Client: A phenylalanine on a helix, flanked by lysines, stands out at this site on the ribonuclease P protein component from the Patescibacteria group. The target is: MLPKENRLRLDKDIKTLFAKGKGVFGVICGIKYRSNHLSVSRFAVVVGIKVSKKAVVRNRLRRQIRAMLRQELEHFRPGYDLMILVRPAAVNQTRDEIQTDLLKNLKKTPVL

My starting antibody Fv, numbered sequentially along each chain, is: VH: EVQLVESGGGLVQPGGSLRLSCAASGYISDYSIIHWVRQAPGKGLEWVGYNVFGSSLSNYNEKFKGRFTISSDKSKNTAYLQMNSLRAEDTAVYYCSRVDFYSFFAYWGQGTLVTVSS VL: DIQMTQSPSSLSASVGDRVTITCRASQAIDQNLAWYQQKPGKAPKLLIYSADLLETGVPSRFSGSGSGTDFTLTISSLQPEDFATYYCQEYYSDPLTFGQGTKVEIK

The two are predicted to dock like this:
Amino acid sequence: MLPKENRLRLDKDIKTLFAKGKGVFGVICGIKYRSNHLSVSRFAVVVGIKVSKKAVVRNRLRRQIRAMLRQELEHFRPGYDLMILVRPAAVNQTRDEIQTDLLKNLKKTPVL
Amino acid sequence: EVQLVESGGGLVQPGGSLRLSCAASGYISDYSIIHWVRQAPGKGLEWVGYNVFGSSLSNYNEKFKGRFTISSDKSKNTAYLQMNSLRAEDTAVYYCSRVDFYSFFAYWGQGTLVTVSS
Amino acid sequence: DIQMTQSPSSLSASVGDRVTITCRASQAIDQNLAWYQQKPGKAPKLLIYSADLLETGVPSRFSGSGSGTDFTLTISSLQPEDFATYYCQEYYSDPLTFGQGTKVEIK
């Protein structure tokens, strides 16, 4: 579970990141990011209905991604808002495969 | 599958106004962004701007700021391009396109022609 | 603002030819580059995104390459249905910008 200061929660901030963020393509996890001018980096995890119609599956994926972000939190540079888009391919992947893809793509952003 | 249909184009005199519509035939998510792109006859593609669907968050090519307004109405599943103070150089086919994450355009409408002429 | 410059502006080619179109960005855009095909009277059609990834349903004779500022669209064996105008587009930052287009004509 991410600390409160590392959660990107406000709808306005999430929509701004969607519209103006820079993208990193990922087969399993896509990323958008932008500078936030804060002393921390903040994360949102998005799992749409196209990934699974079952809420239990979407919630499991959200928890897995948040746990992976939490594990790496001390290595993240501050000052960025990031959105992690979980793509449909994630449903058929192990936790390790998802984590490998996520970290690979995060390393392409300034946050690592 | 979502289909986009532009409408509202036509002939208008210089200085006039026109509102274009971009109607979607399926579900548009809360984080979809509707872009407008135009193409003058015989010319290339030019980005006009966007609106984050169902919100007041919009952005514009600086060339059109103050004259064009992009908005949407969730209840009608429709985005709008309001064009004011039209000029002859605004003559173009206007396309709408839906973007779900990355700002490349996989979904396009058929376009609607705007002709600004006396 | 980012300027996208395509080369050539037009070309004539025969069915079966290998066609290469280039696109240069005025600043680095990583792989935030898409390619479109447009036929007269039609909306553009996405071919390539992320510089080198093929959109679903696009024939494998189309390929993209490049990163940073220099990008290439290749058609390995030109077919009759490929005669069209091709555009590159950056999506690194607003304003989004397109190249001026490359018209591919039958010889």

Consultant: That phenylalanine is target F18. All structures and binding effects here are computed estimates that only experiments could confirm. Each round is compared with the parent, the best design so far.

Client: How does VH Y31D/Y50E fare against the starting parent?

Consultant: Far worse, by prediction. In the parent, VH Y31 lies against target I14, K15 and F18, and VH Y50 against A19. The variant has no reliable placement, perhaps because acids cover nonpolar surface poorly.

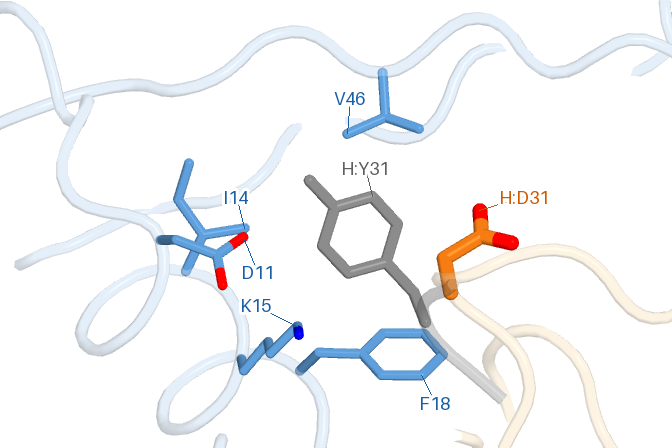
VH Y31D near target I14, K15 and F18, with the old side chain gray, the new orange and target residues blue. These views use one predicted model apiece and draw its polar contacts as dashes; the text follows the consensus of the predictions, so the two can differ.

Client: Is VH L57I with VL Y49L bad news for binding?

Consultant: Yes, predicted binding weakens. VH I57 still meets target K15 and T16, but VL L49 loses the tyrosine's contact with target F25, the likelier cost.

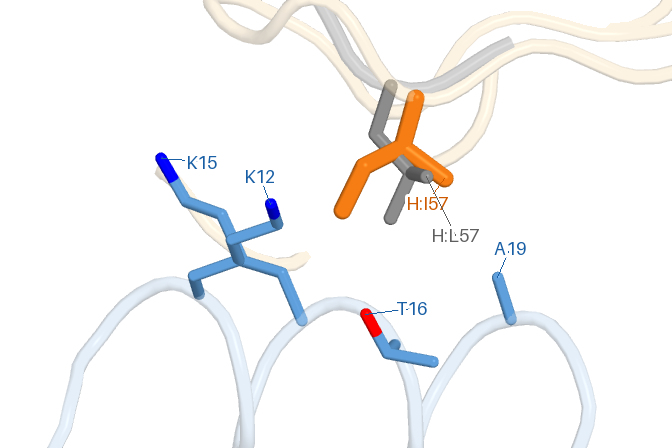
VH L57I beside target K15 and T16.

Client: True or false: VH I33W/F101D would outperform the parent.

Consultant: False, it is expected to underperform badly, with no trustworthy pose. VH I33 touches target F18 and A19, while VH F101 contacts F18, M83 and L85, among others. Tryptophan may crowd that greasy patch, and aspartate would put charge into it.

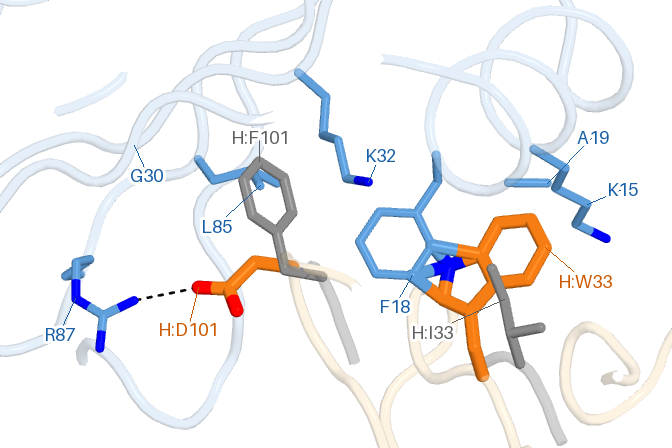
VH I33W/F101D near target F18, A19 and L85.

Client: Would VH V52W/S55Q make a stronger or weaker binder?

Consultant: Much weaker, as modelled. VH V52 rests on target K15, which VH S55 only grazes. Both replacements are larger, but without a dependable pose, crowding is a guess.

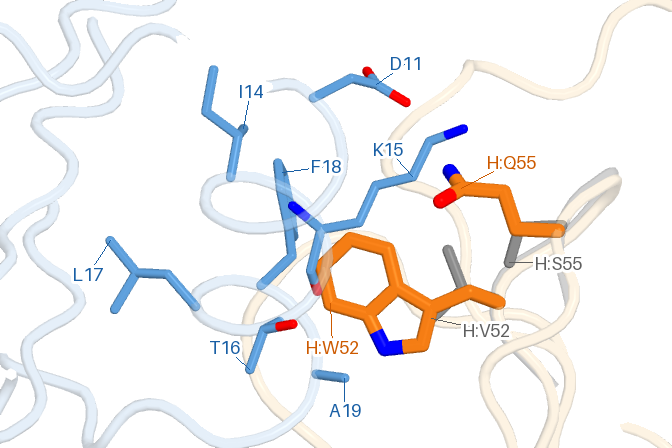
VH V52W/S55Q laid onto the parent's pose near target K15.

Client: How does VH I33T with VL E55Q compare?

Consultant: Better, by prediction, so it becomes the parent. The smaller, more polar VH T33 keeps target A19 and gives up F18. VL position 55 has no lasting contact either way, so the contacts don't explain the gain.

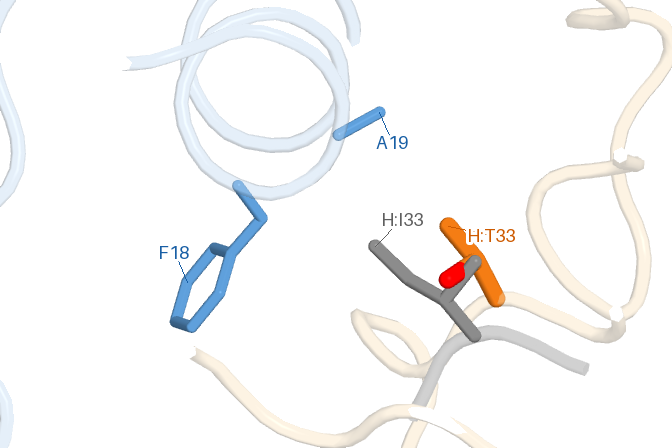
VH I33T beside target F18 and A19.

Client: Does VH Y31N/V52W/F101V/Y102F spell trouble?

Consultant: Yes, a large predicted loss, with no convincing pose. Three mutations alter contacts around target K15 and F18. The fourth removes the hydroxyl from VH Y102, which lies along target G23 to F25 and hydrogen-bonds to the V24 backbone. Blame cannot be assigned.

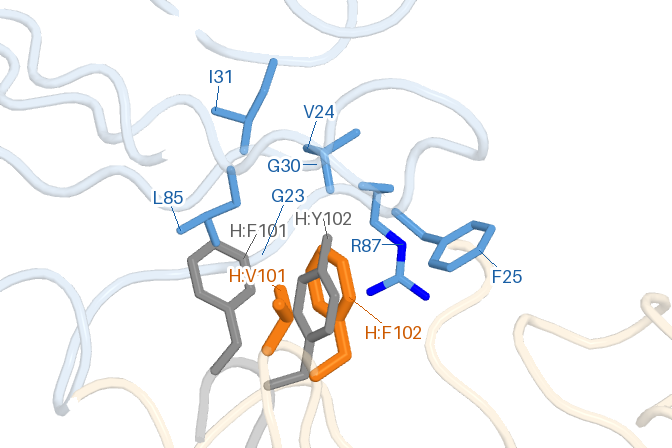
VH F101V/Y102F near target V24, F25 and L85.

Client: True or false: VH Y50H/V52A beats the parent.

Consultant: False, it is computed to fall far behind, and its placement is uncertain. Both side chains shrink, plausibly uncovering target A19 and K15 on the helix.

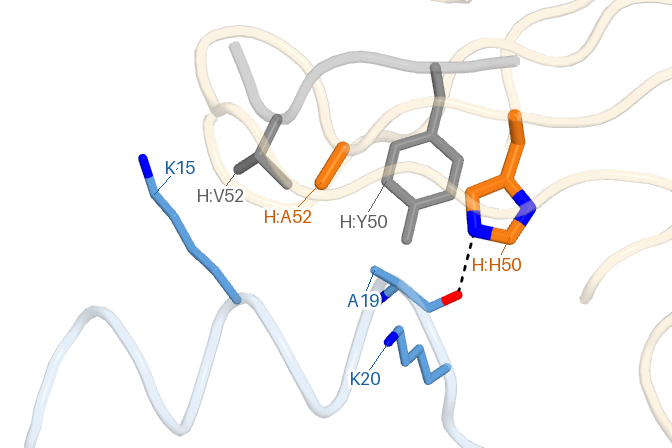
VH Y50H/V52A near target K15 and A19.

Client: Stronger or weaker with VH S103Q and VL S50R?

Consultant: Much weaker, in the prediction. VH Q103 still only brushes the target. VL R50 keeps target F25 but sits near K108, where like charges may repel. VH D100 gains a salt bridge to target K50, while VH L57 loses K15 and VL Y92 loses K22.

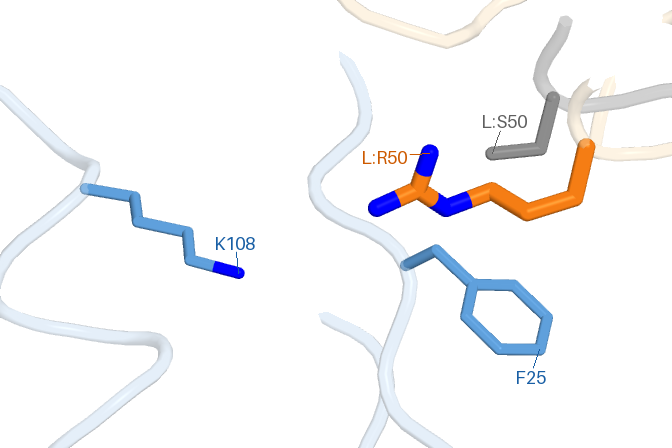
VL S50R with target F25 and K108.

Client: How does VH F101L/S103I with VL L53F/Y92F fare?

Consultant: Far worse, as modelled, with no credible pose. In the parent, VH F101 covers target F18 and L85, VL L53 meets F25, and VL Y92 meets K22. All replacements are hydrophobic, so greasiness alone seems insufficient.

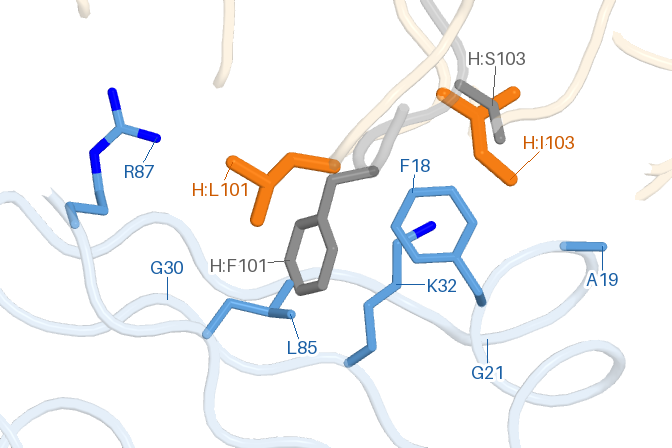
VH F101L/S103I near target F18, K32 and L85.

Client: Is VL D30L/L53V bad news?

Consultant: No, the prediction improves, and this becomes the parent. VL L30 lightly touches target G23, V24 and Y33, where the aspartate had no regular contact, and VL V53 keeps F25. Extra nonpolar contact may help, though neither mutation is isolated.

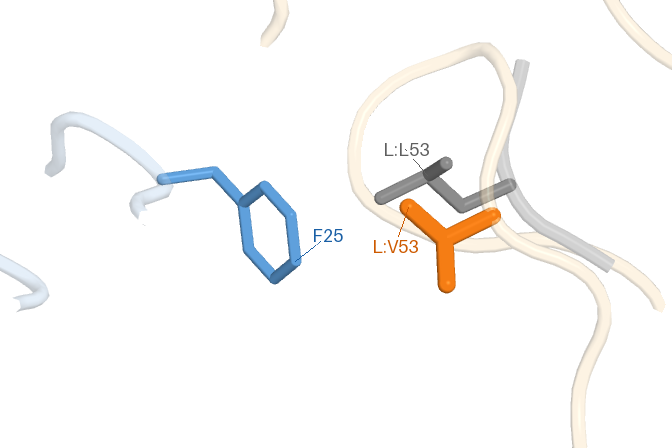
VL L53V against target F25.

Client: True or false: VH L57I/Y102H with VL N32F/D94F comes out ahead.

Consultant: False, it is predicted to trail badly and cannot be placed reliably. In the parent, VL N32 hydrogen-bonds to the target G23 backbone, and VH Y102 to those of V24 and I31. Phenylalanine cannot make such bonds, and histidine may fall short.

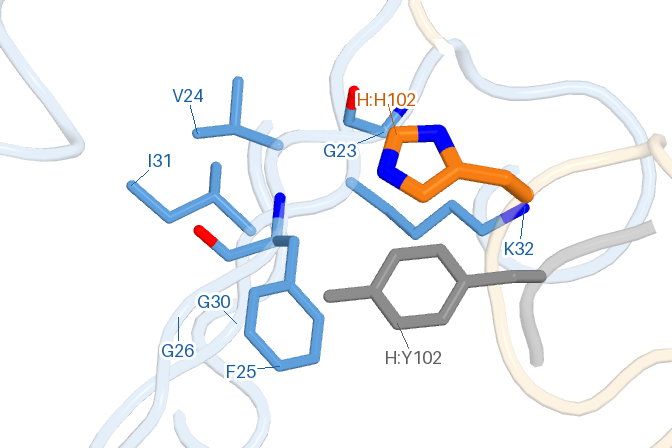
VH Y102H near target V24, F25 and I31.

Client: Would VH D100W/Y102G with VL Y49F/Y92L bind more strongly or weakly?

Consultant: Far more weakly, by computation, with no settled pose. Glycine removes the whole VH Y102 side chain, tryptophan adds bulk near target F18, and the VL mutations alter contacts with F25 and K22. Any could contribute.

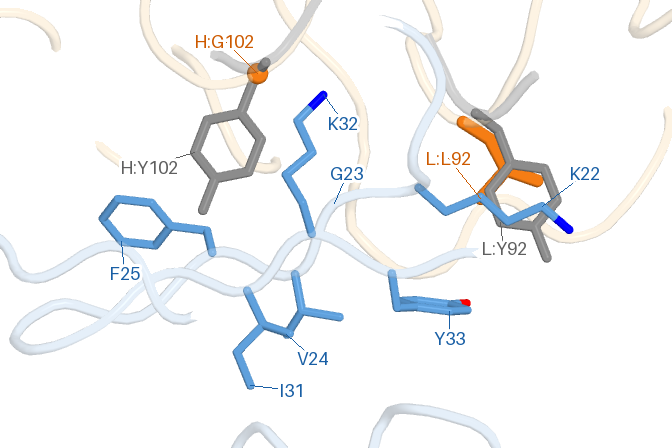
VH Y102G and VL Y92L near target K22, V24 and F25.

Client: How does VH Y50D/Y102S with VL L30M/V53F do?

Consultant: Far worse, by prediction, and the pose is doubtful. The rings covering target A19 and the G23 to F25 stretch give way to short polar groups, which probably cannot fill those spaces.

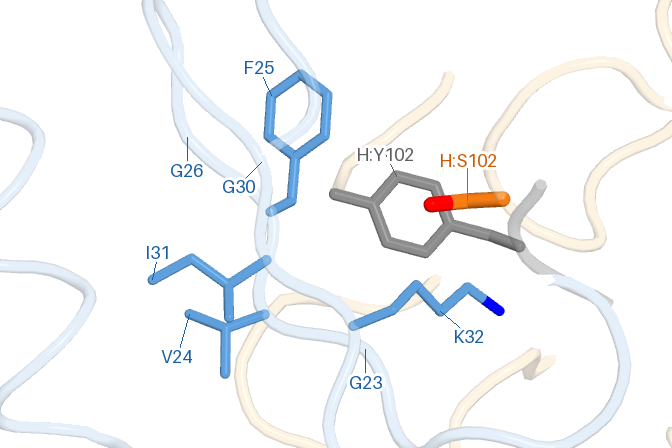
VH Y102S near target G23, V24 and F25.

Client: Is VH Y31L/F101M/S103T/F104P a setback?

Consultant: No, it is a predicted gain and the new parent. The pose shifts. VH L31 loses the tyrosine's hydrogen bond to target D11 and contact with K15, but keeps I14 and F18 and adds V46 and M83. VH M101 trades the phenylalanine's broad contacts for target V46. VH T103 and P104 make no consistent contact.

Elsewhere, VH T33 regains target F18, and VH Y102 leaves G23 and V24 to hydrogen-bond with the G48 and V86 backbones. The nonpolar patch may be better filled, but the four mutations share the credit.

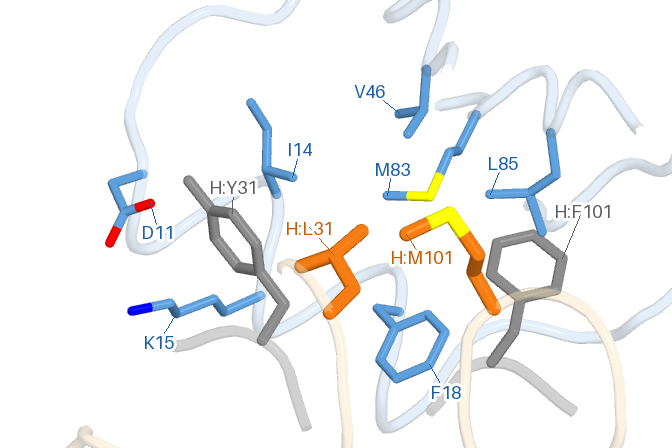
VH Y31L/F101M among target I14, F18, V46 and M83.

Client: True or false: VH L31I/Y50V/Y102L with VL Y92H outperforms this parent.

Consultant: False, modelled binding drops sharply, leaving no reliable pose. VH Y102 now lies against target K50, R87 and P88, and leucine offers neither its ring nor its hydroxyl. Contacts with target F18, A19 and K22 are also at stake.

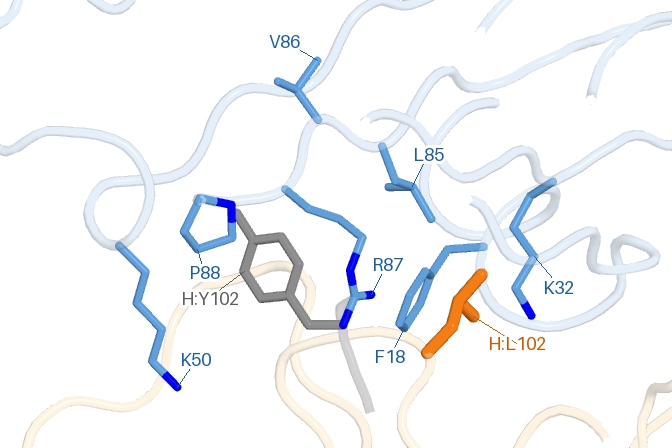
VH Y102L laid onto the parent's pose near target K50, R87 and P88.

Client: Stronger or weaker with VH Y50H/L57D/Y102I and VL D94Q?

Consultant: Much weaker, by prediction, with placement unresolved. Polar groups replace the cover on target A19 and T16, and isoleucine's side chain cannot hydrogen-bond as VH Y102 does. Either might matter.

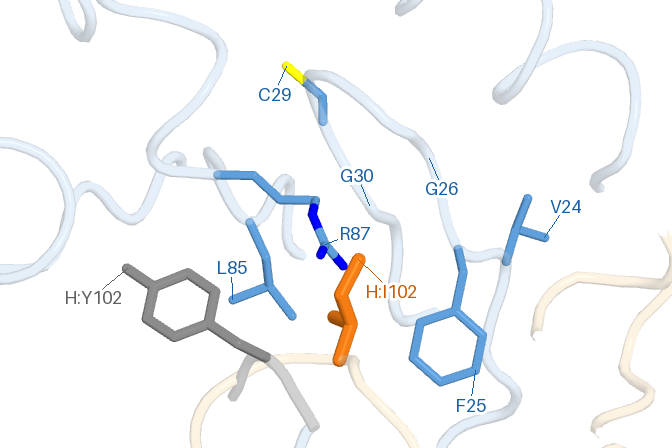
VH Y102I near target F25, L85 and R87.

Client: How does VH Y102H with VL S50Q fare?

Consultant: Far worse, as computed. VH H102 keeps target R87 and the V86 backbone bond and touches L85, but loses G48, K50 and P88. VL Q50 still meets target F25, and VL D94 gains a salt bridge to K20. Histidine's shorter reach is a plausible cause, though the glutamine may contribute.

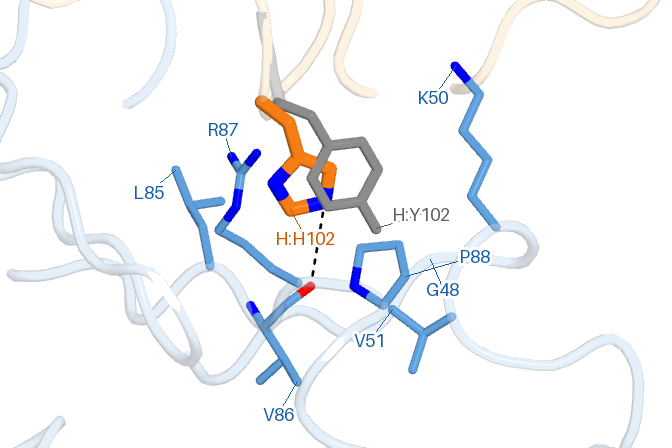
VH Y102H with target G48, V86, R87 and P88.

Client: Is VH S32R with VL L30V bad news?

Consultant: Yes, predicted binding falls steeply. VH R32 only skims target F18, as serine did, and VL V30 loses its light contact with G23 and Y33. The pose shifts, and VH M101 gains target F18 while VH Y102 loses K50 and P88, which may be the cost.

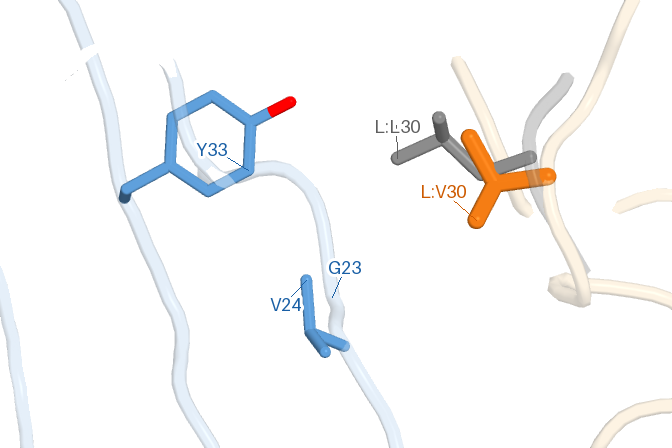
VL L30V near target G23 and Y33.

Client: Which design is best overall?

Consultant: The one carrying VH Y31L/I33T/F101M/S103T/F104P and VL D30L/L53V/E55Q. It is predicted to bind far better than the start, with a confidently modelled interface: VH: EVQLVESGGGLVQPGGSLRLSCAASGYISDLSTIHWVRQAPGKGLEWVGYNVFGSSLSNYNEKFKGRFTISSDKSKNTAYLQMNSLRAEDTAVYYCSRVDMYTPFAYWGQGTLVTVSS VL: DIQMTQSPSSLSASVGDRVTITCRASQAILQNLAWYQQKPGKAPKLLIYSADVLQTGVPSRFSGSGSGTDFTLTISSLQPEDFATYYCQEYYSDPLTFGQGTKVEIK

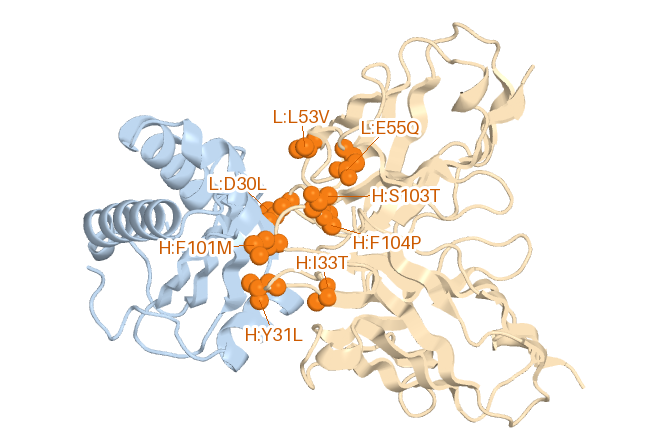
The final complex, target pale blue and binder pale orange, with side chains that differ from the start as orange spheres.

Client: What does this target want from a binder?

Consultant: The predictions favor nonpolar cover for target I14, F18, V46 and M83, supplied by VH L31 and M101 with the small T33 alongside. VH Y50, V52 and L57 line the target helix at A19, K15 and T16.

They also favor tyrosine at VH 102, whose ring and hydroxyl suit the G48 and V86 to P88 region. Target F25 is met by VL Y49, S50 and V53, while VL N32 and Y92 hydrogen-bond at target G23 and K22.

Avoid acids on the nonpolar contacts despite the surrounding lysines, longer side chains at VL 50, and replacing VH Y50, V52 or Y102. Every such variant is predicted to bind worse, though always with other mutations present, so each warning is an inference.